Designing a helical minibinder against a cohesin domain

The target is a cohesin domain-containing protein from a marine sediment metagenome, and the sequence used may be just one domain of it. The site is a surface of β-strands and adjoining loops, rich in acidic side chains interspersed with small hydrophobic ones. The binder has 65 residues, arranged as two helices joined by a loop. All structures and binding effects described here are computed, and none has been measured.

Target sequence: MPGFEPQTDIGIVVVPLDAALETTPTVVEVALLGCPVGANMQIELLSVGFRTNTLPVDSAGTGTILVDIEFIDSSGSPDVSNLLANYDVEAATVLIYNSVWRGSQIMEAGDVINAEVASDGTHNTASEGAALIVEYRVLRHS

Starting binder: GLEEIDAEVERAYARYMRAKNRAFRQGEVFILKKANSPLAKEAAALWYELMALYREQKRQKKEQQ

In silico complex, binder last:
């Protein structure tokens, strides 16, 4: 058997978004996951979900609060790309898990997964209890 | 129709992302509230343009329901 054996531990982290769901125009970068430097490991992002207790209230009906799931490549000058763009939080069913992205994104040492949460500032009432639910797998060399 | 607004959103998104990346590479991570450089100000302007298009896209989707 080779001297390498990946560890396939599944991890779940819940990242609150309450401070990021503004009723004024805002763009916020929220860290979801990072792959440590020097730990001889990779991290595989498997899924991102969204849940909230209440939806934001928009009396005009056209307001947007959008979540992008971003991959930040640490090599050289960091560069941001999207795994998913413009998930509309108003599409969620309250209280339960809502799938935002599912796939496989390998993170090398120093890479980061962010959410960009963008509010256009038209909502009357912010949501309450909003969070992203992140599922990942740790892969490491033995 | 929706195809046209979707294409406009896609193009505006690409412009915003390029400007955001240029700003980030110079250490400008606060595009709206602390846009202190020309690159950050450019990204902020493109963000507002993008948000207007997202609002129009959402409006058109509701009309088709």
């Amino acid at each position: 058997m080779p001297g390498f054996e990946p560890q396939t531990d599944i991890g779940i982290v819940v990242v609150p978004l309450d401070a990021a769901l503004e009723t004024t125009p805002t763009v916020v970068e929220v860290a979801l996951l990072g792959c440590p430097v020097g730990a001889n490991m990779q991290i595989e992002l498997l899924s991102v979900g969204f849940r909230t207790n209440t939806l934001p209230v928009d009396s005009a009906g056209t307001g947007t609060i959008l979540v992008d799931i971003e991959f930040i490549d640490s090599s050289g000058s960091p560069d941001v790309s999207n795994l998913l763009a413009n998930y509309d939080v108003e599409a969620a069913t309250v209280l339960i898990y809502n799938s935002v992205w599912r796939g496989s994104q390998i993170m090398e040492a120093g890479d980061v997964i962010n959410a960009e949460v963008a509010s256009d500032g038209t909502h009357n009432t912010a949501s309450e209890g909003a969070a992203l639910i992140v599922e990942y797998r740790v892969l490491r060399h033995s | 129709g929706l195809e046209e607004i979707d294409a406009e959103v896609e193009r505006a998104y690409a412009r915003y992302m390029r400007a955001k990346n240029r700003a980030f590479r110079q250490g400008e991570v606060f595009i709206l509230k602390k846009a202190n450089s020309p690159l950050a100000k450019e990204a902020a302007a493109l963000w507002y343009e993008l948000m207007a298009l997202y609002r129009e896209q959402k409006r058109q989707k509701k009309e088709q329901q």

In the starting model, the binder's first helix runs past the target's Glu29, Glu70, Asp79, Val80 and Asn82. Its loop lies against target residues Pro25 to Val27, and its second helix passes target Asp120 on the way to Asp88 and Glu90. Each variant is made from the baseline, meaning the best design so far, and judged against it.

With Val9→Leu/Tyr54→His, the complex is predicted to form about as readily as before. Binder Val9 only grazes target Asn86, while Tyr54 rests against the target's Leu66 and Asn86. The variant cannot be placed reliably on the target, so we learn little about the new side chains, and the starting design remains the baseline.

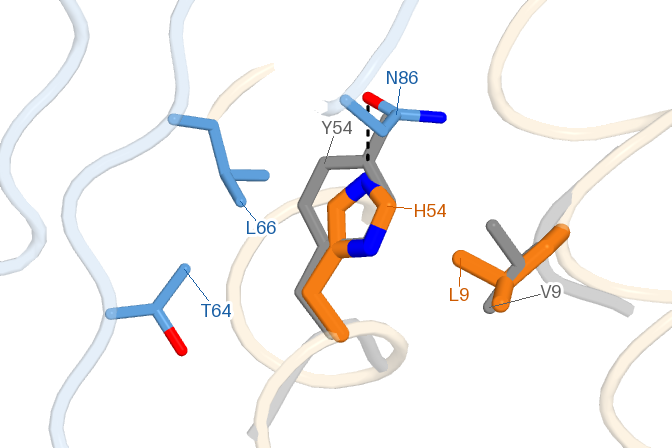
Tyr54→His and Val9→Leu near target Thr64, Leu66 and Asn86, with old side chains in gray, new ones in orange and target residues in blue. These views use one predicted model apiece and draw its polar contacts as dashes; only those that persist from model to model count as bonds in the text.

Next is Arg25→Pro/Met51→Thr: predicted binding deteriorates. In the baseline, Arg25 forms a salt bridge with target Asp79, and Met51 lies against target Ala118 and Asp120. The variant has no dependable pose. Proline removes the charge and tends to disrupt a helix, which makes it a plausible culprit, but the two mutations cannot be separated here.

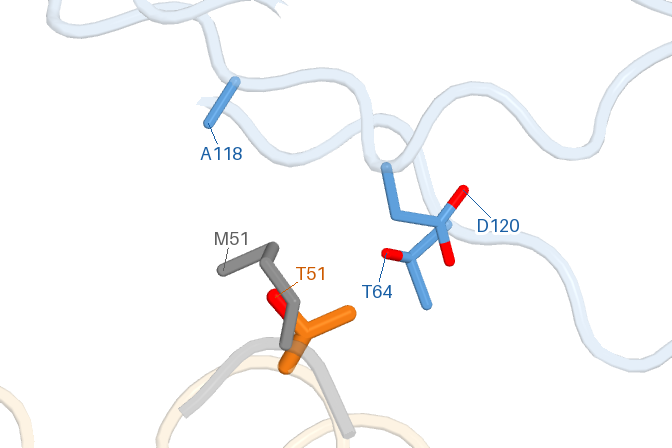
Met51→Thr, with target Thr64, Ala118 and Asp120.

Phe24→Asn/Tyr48→Gln leaves predicted binding essentially unaltered. Phe24 sits on target Val80 and Tyr48 brushes target Pro25, whereas neither replacement keeps a consistent contact. Binder Lys62 also loses its hydrogen bond to the backbone of target Gly61. Neither aromatic ring appears essential at this stage, though the baseline retains both.

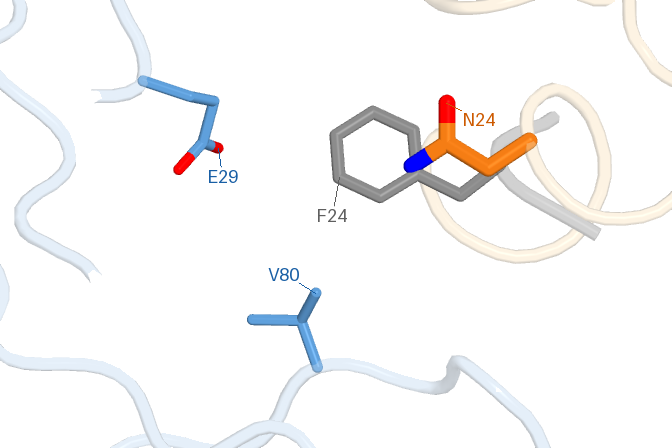
Phe24→Asn, with target Glu29 and Val80.

For Lys58→Gln, the model expects binding to fall. The lysine forms salt bridges with target Asp88 and Glu90 and donates a hydrogen bond to the backbone of target Gly63. Glutamine can still hydrogen-bond, but it is shorter and neutral, and the variant's placement is uncertain. I infer that this acidic patch needs a positive partner.

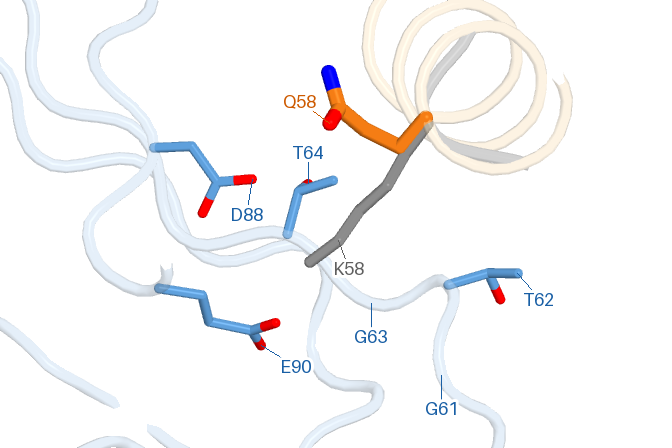
Lys58→Gln laid onto the earlier design's pose, with target Gly63, Asp88 and Glu90.

The computed effect of Arg55→Phe/Arg59→Asp is a reduction in binding. Arg55 lies along target Asp120 and pairs with its carboxylate, while Arg59 has no persistent partner. No trustworthy pose emerges. Either the lost salt bridge or a new negative charge near an acidic surface could be responsible.

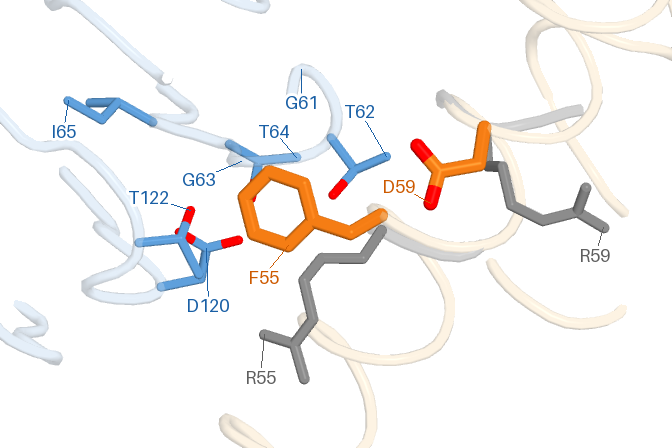
Arg55→Phe and Arg59→Asp laid onto the earlier design's pose, with target Thr62, Asp120 and Thr122.

After Met17→Gln, the modelled complex forms about as readily as the baseline's. Methionine rests on target Val80, whereas glutamine only skims target Asp68, Asn82 and Glu116. Elsewhere, binder Trp47 picks up target Asp120 and binder Tyr48 settles against target Pro25. These small changes may cancel out, and Met17 stays.

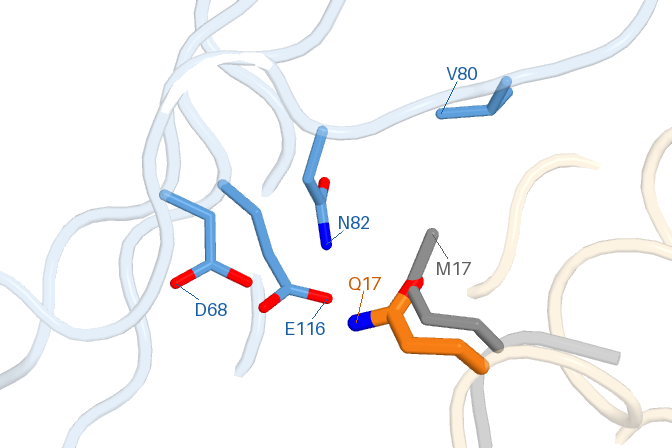
Met17→Gln, with target Asp68, Val80, Asn82 and Glu116.

Now Lys20→Arg: binding is predicted to deteriorate. Lys20 reaches into a cluster of target carboxylates, forming salt bridges with Glu29, Glu70 and Glu116. Arginine preserves the charge, yet the variant finds no reliable pose. Perhaps the compact ammonium group of lysine fits among these acids in a way that a broad, flat guanidinium cannot.

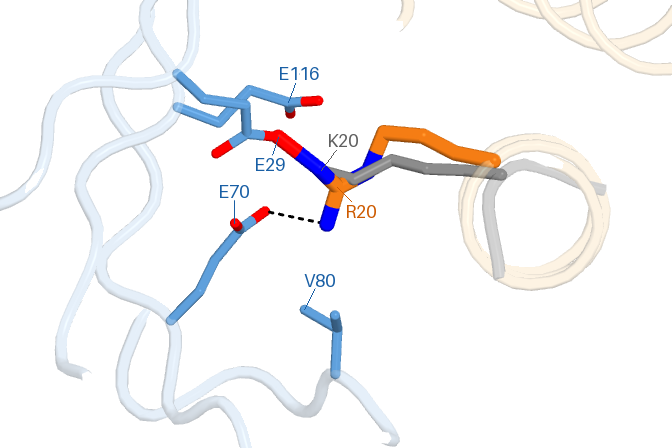
Lys20→Arg, with target Glu29, Glu70, Val80 and Glu116.

What Val9→Gln/Lys20→Asn produces in the model is weaker binding. Val9 has only its marginal contact with target Asn86 to lose, while asparagine lacks the charge and reach that Lys20 brings to the target's glutamates. The pose is again unresolved. Position 20 is the likelier cause given the arginine result, although this pair does not isolate it.

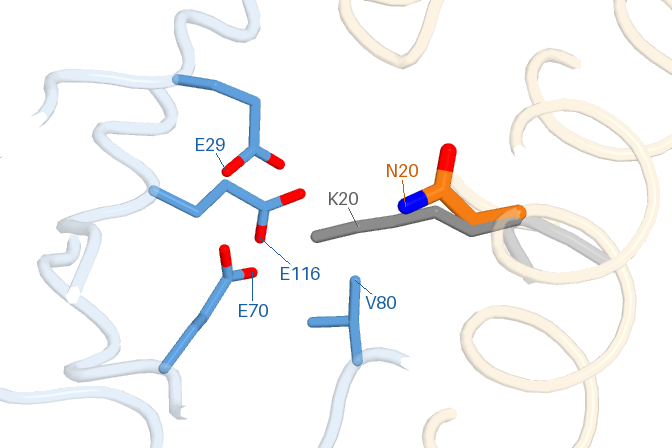
Lys20→Asn laid onto the earlier design's pose, with target Glu29, Glu70, Val80 and Glu116.

For Tyr13→Lys/Tyr54→Gln, the model expects binding to rise by a large margin. Tyr13 hydrogen-bonds to target Asn82 and leans on target Ala85; lysine instead makes a salt bridge with target Asp68 and a hydrogen bond to target Asn86. Gln54 preserves the tyrosine's contact with target Leu66 and also hydrogen-bonds to Asn86. Flexible polar side chains seem to suit this patch better than the rings do, though neither mutation can claim the gain alone. This variant becomes the baseline.

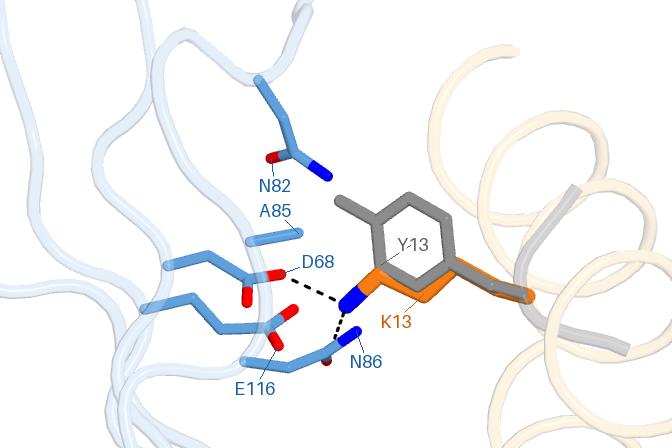
Tyr13→Lys, with target Asp68, Asn82, Ala85 and Asn86.

The predicted effect of Glu63→Ala on binding is neutral. Neither side chain engages the target from this position near the binder's C-terminus. Neighbouring Lys62 lets go of the backbone of target Gly61, at no evident cost. The mutation is not adopted.

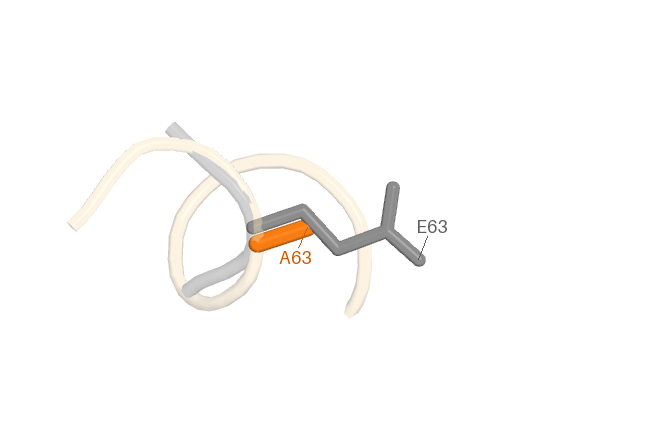
Glu63→Ala, with no target residue close enough to draw.

With Ile31→Glu, the complex is predicted to form more readily. Isoleucine, in the binder's loop, just reaches target Val27, and glutamate makes glancing contacts with target Val27, Val28 and Glu29. These hardly explain the gain, especially with an acid approaching another acid. A polar residue may simply suit this loop position better. Glu31 joins the baseline.

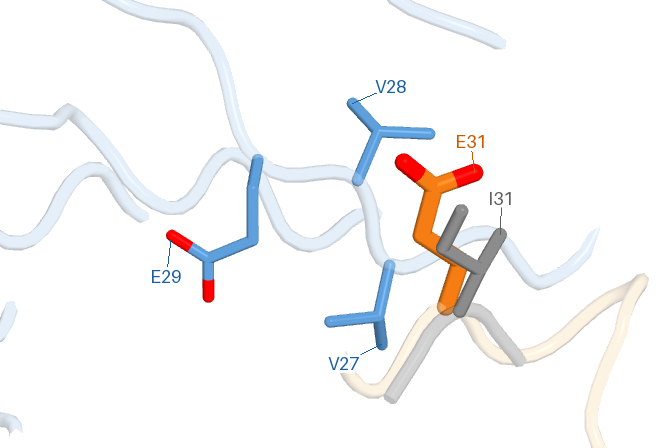
Ile31→Glu, with target Val27, Val28 and Glu29.

Then Ala19→Gly: computed binding deteriorates. Neither residue has a lasting contact with the target, but the interface shifts. Binder Phe24 leaves target Ile72 and Pro78, and binder Val29 leaves target Glu29, while binder Arg25 and Lys58 gain contacts with target Ser77 and Thr64, respectively. Glycine favors a helix much less than alanine does, so it may loosen the first helix. Ala19 stays.

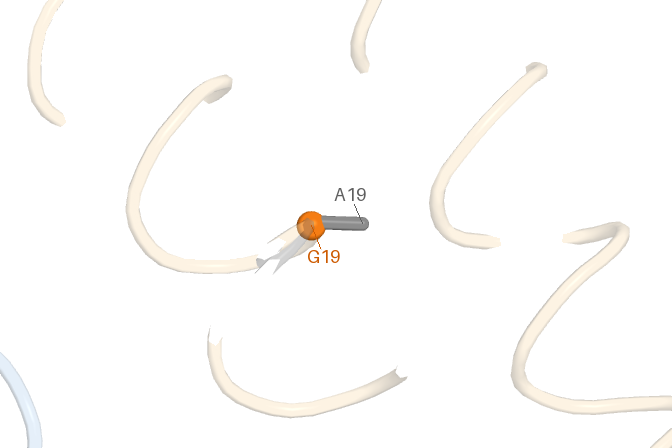
Ala19→Gly, with no target residue near enough to show.

Met51→Ser produces tighter predicted binding. Methionine presses against target Asp120, whereas serine scarcely reaches it, and binder Trp47 now makes contact with that aspartate. A small polar residue may be a better neighbour for the carboxylate and leave room for the tryptophan. The earlier threonine at this position came paired with a proline, so it does not contradict that reading. Ser51 is carried forward.

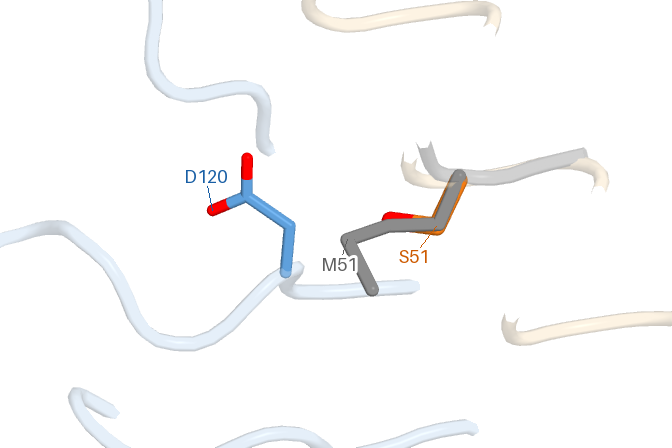
Met51→Ser, with target Asp120.

For Leu32→Tyr, the model expects binding to fall steeply. Leucine nestles against target Pro25, Thr26 and Val27, and its backbone hydrogen-bonds to that of Val27. Tyrosine keeps the backbone bond and the contacts with Pro25 and Thr26, but no longer packs against Val27. The binder also loses the Lys13 hydrogen bond to target Asn86, and its Val29 and Tyr48 come away from target Glu29 and Pro25, respectively. The larger ring probably fits poorly and disturbs how the whole binder sits, and Leu32 is retained.

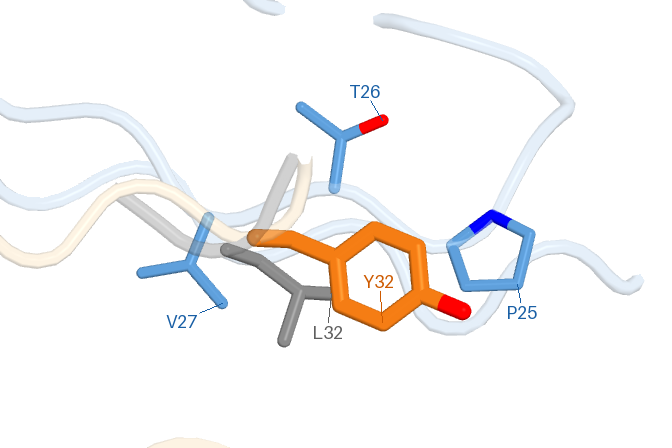
Leu32→Tyr, with target Pro25, Thr26 and Val27.

The modelled effect of Phe24→Trp on binding is neutral. In this baseline, phenylalanine covers target Ile72, Pro78 and Val80; tryptophan keeps Ile72 and Val80 but gives up Pro78. Together with the earlier asparagine variant, this suggests a tolerant position where extra bulk buys nothing. Phe24 stays.

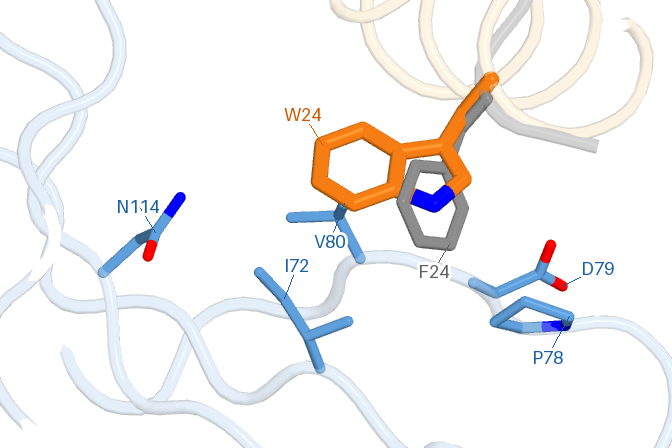
Phe24→Trp, with target Ile72, Pro78 and Val80.

After Arg25→Lys, the complex is expected to form about as readily as before. The arginine's salt bridge with target Asp79 gives way to light contacts with target Ser77, Pro78 and Asp79. Binder Asn21 switches from packing against Asp79 to hydrogen-bonding with it, which may compensate. The salt bridge looks dispensable, but the baseline is unchanged.

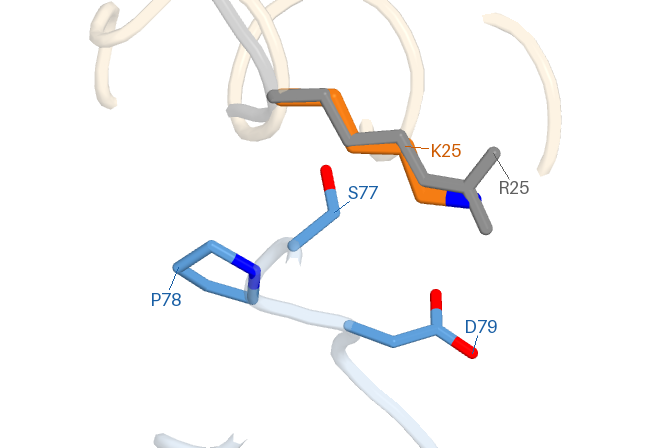
Arg25→Lys, with target Ser77, Pro78 and Asp79.

Now Glu31→Gln: predicted binding holds steady. In the current baseline the glutamate rests against target Val28, while glutamine only brushes target Val27, and binder Phe24 slips off target Val80. Since the amide does about as well as the acid, negative charge is unlikely to explain the earlier gain over isoleucine. Glu31 is kept.

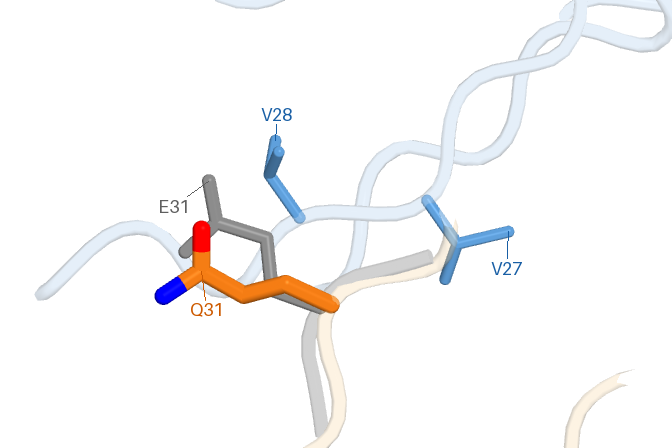
Glu31→Gln, with target Val27 and Val28.

The best design overall carries Tyr13→Lys/Ile31→Glu/Met51→Ser/Tyr54→Gln. It is predicted to bind far better than the starting design, and its interface is modelled with confidence.

Final binder: GLEEIDAEVERAKARYMRAKNRAFRQGEVFELKKANSPLAKEAAALWYELSALQREQKRQKKEQQ

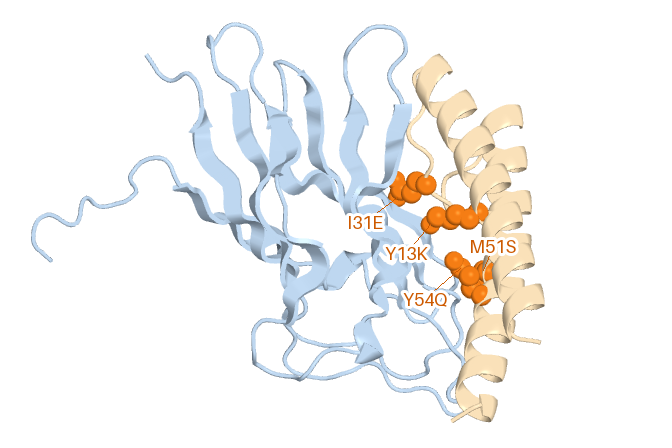
The whole final complex, with the target in pale blue, the binder in pale orange and side chains that differ from the start as orange spheres.

The predictions favor a binder that meets this target's acids with well-placed positive charges. They call for lysine at position 20, facing target Glu29, Glu70 and Glu116, and at 58, facing target Asp88 and Glu90. Lys13 and Gln54 are favored as a pair around target Asp68, Leu66 and Asn86. Arg55 against target Asp120 also seems worth keeping, though it is never tested alone.

The models also favor leucine at binder position 32, fitted against target Pro25 to Val27, with a polar residue at 31 and a small serine at 51. Trp47 spans target Pro25, Val27 and Ala118 to Asp120, but its importance is inferred from contacts alone. Binder positions 17, 24, 25 and 63 tolerate some substitution. The changes to avoid, on these predictions, are a bulky ring at 32, replacing Lys20 even with arginine, neutralizing Lys58, and putting glycine, or probably proline, into the first helix.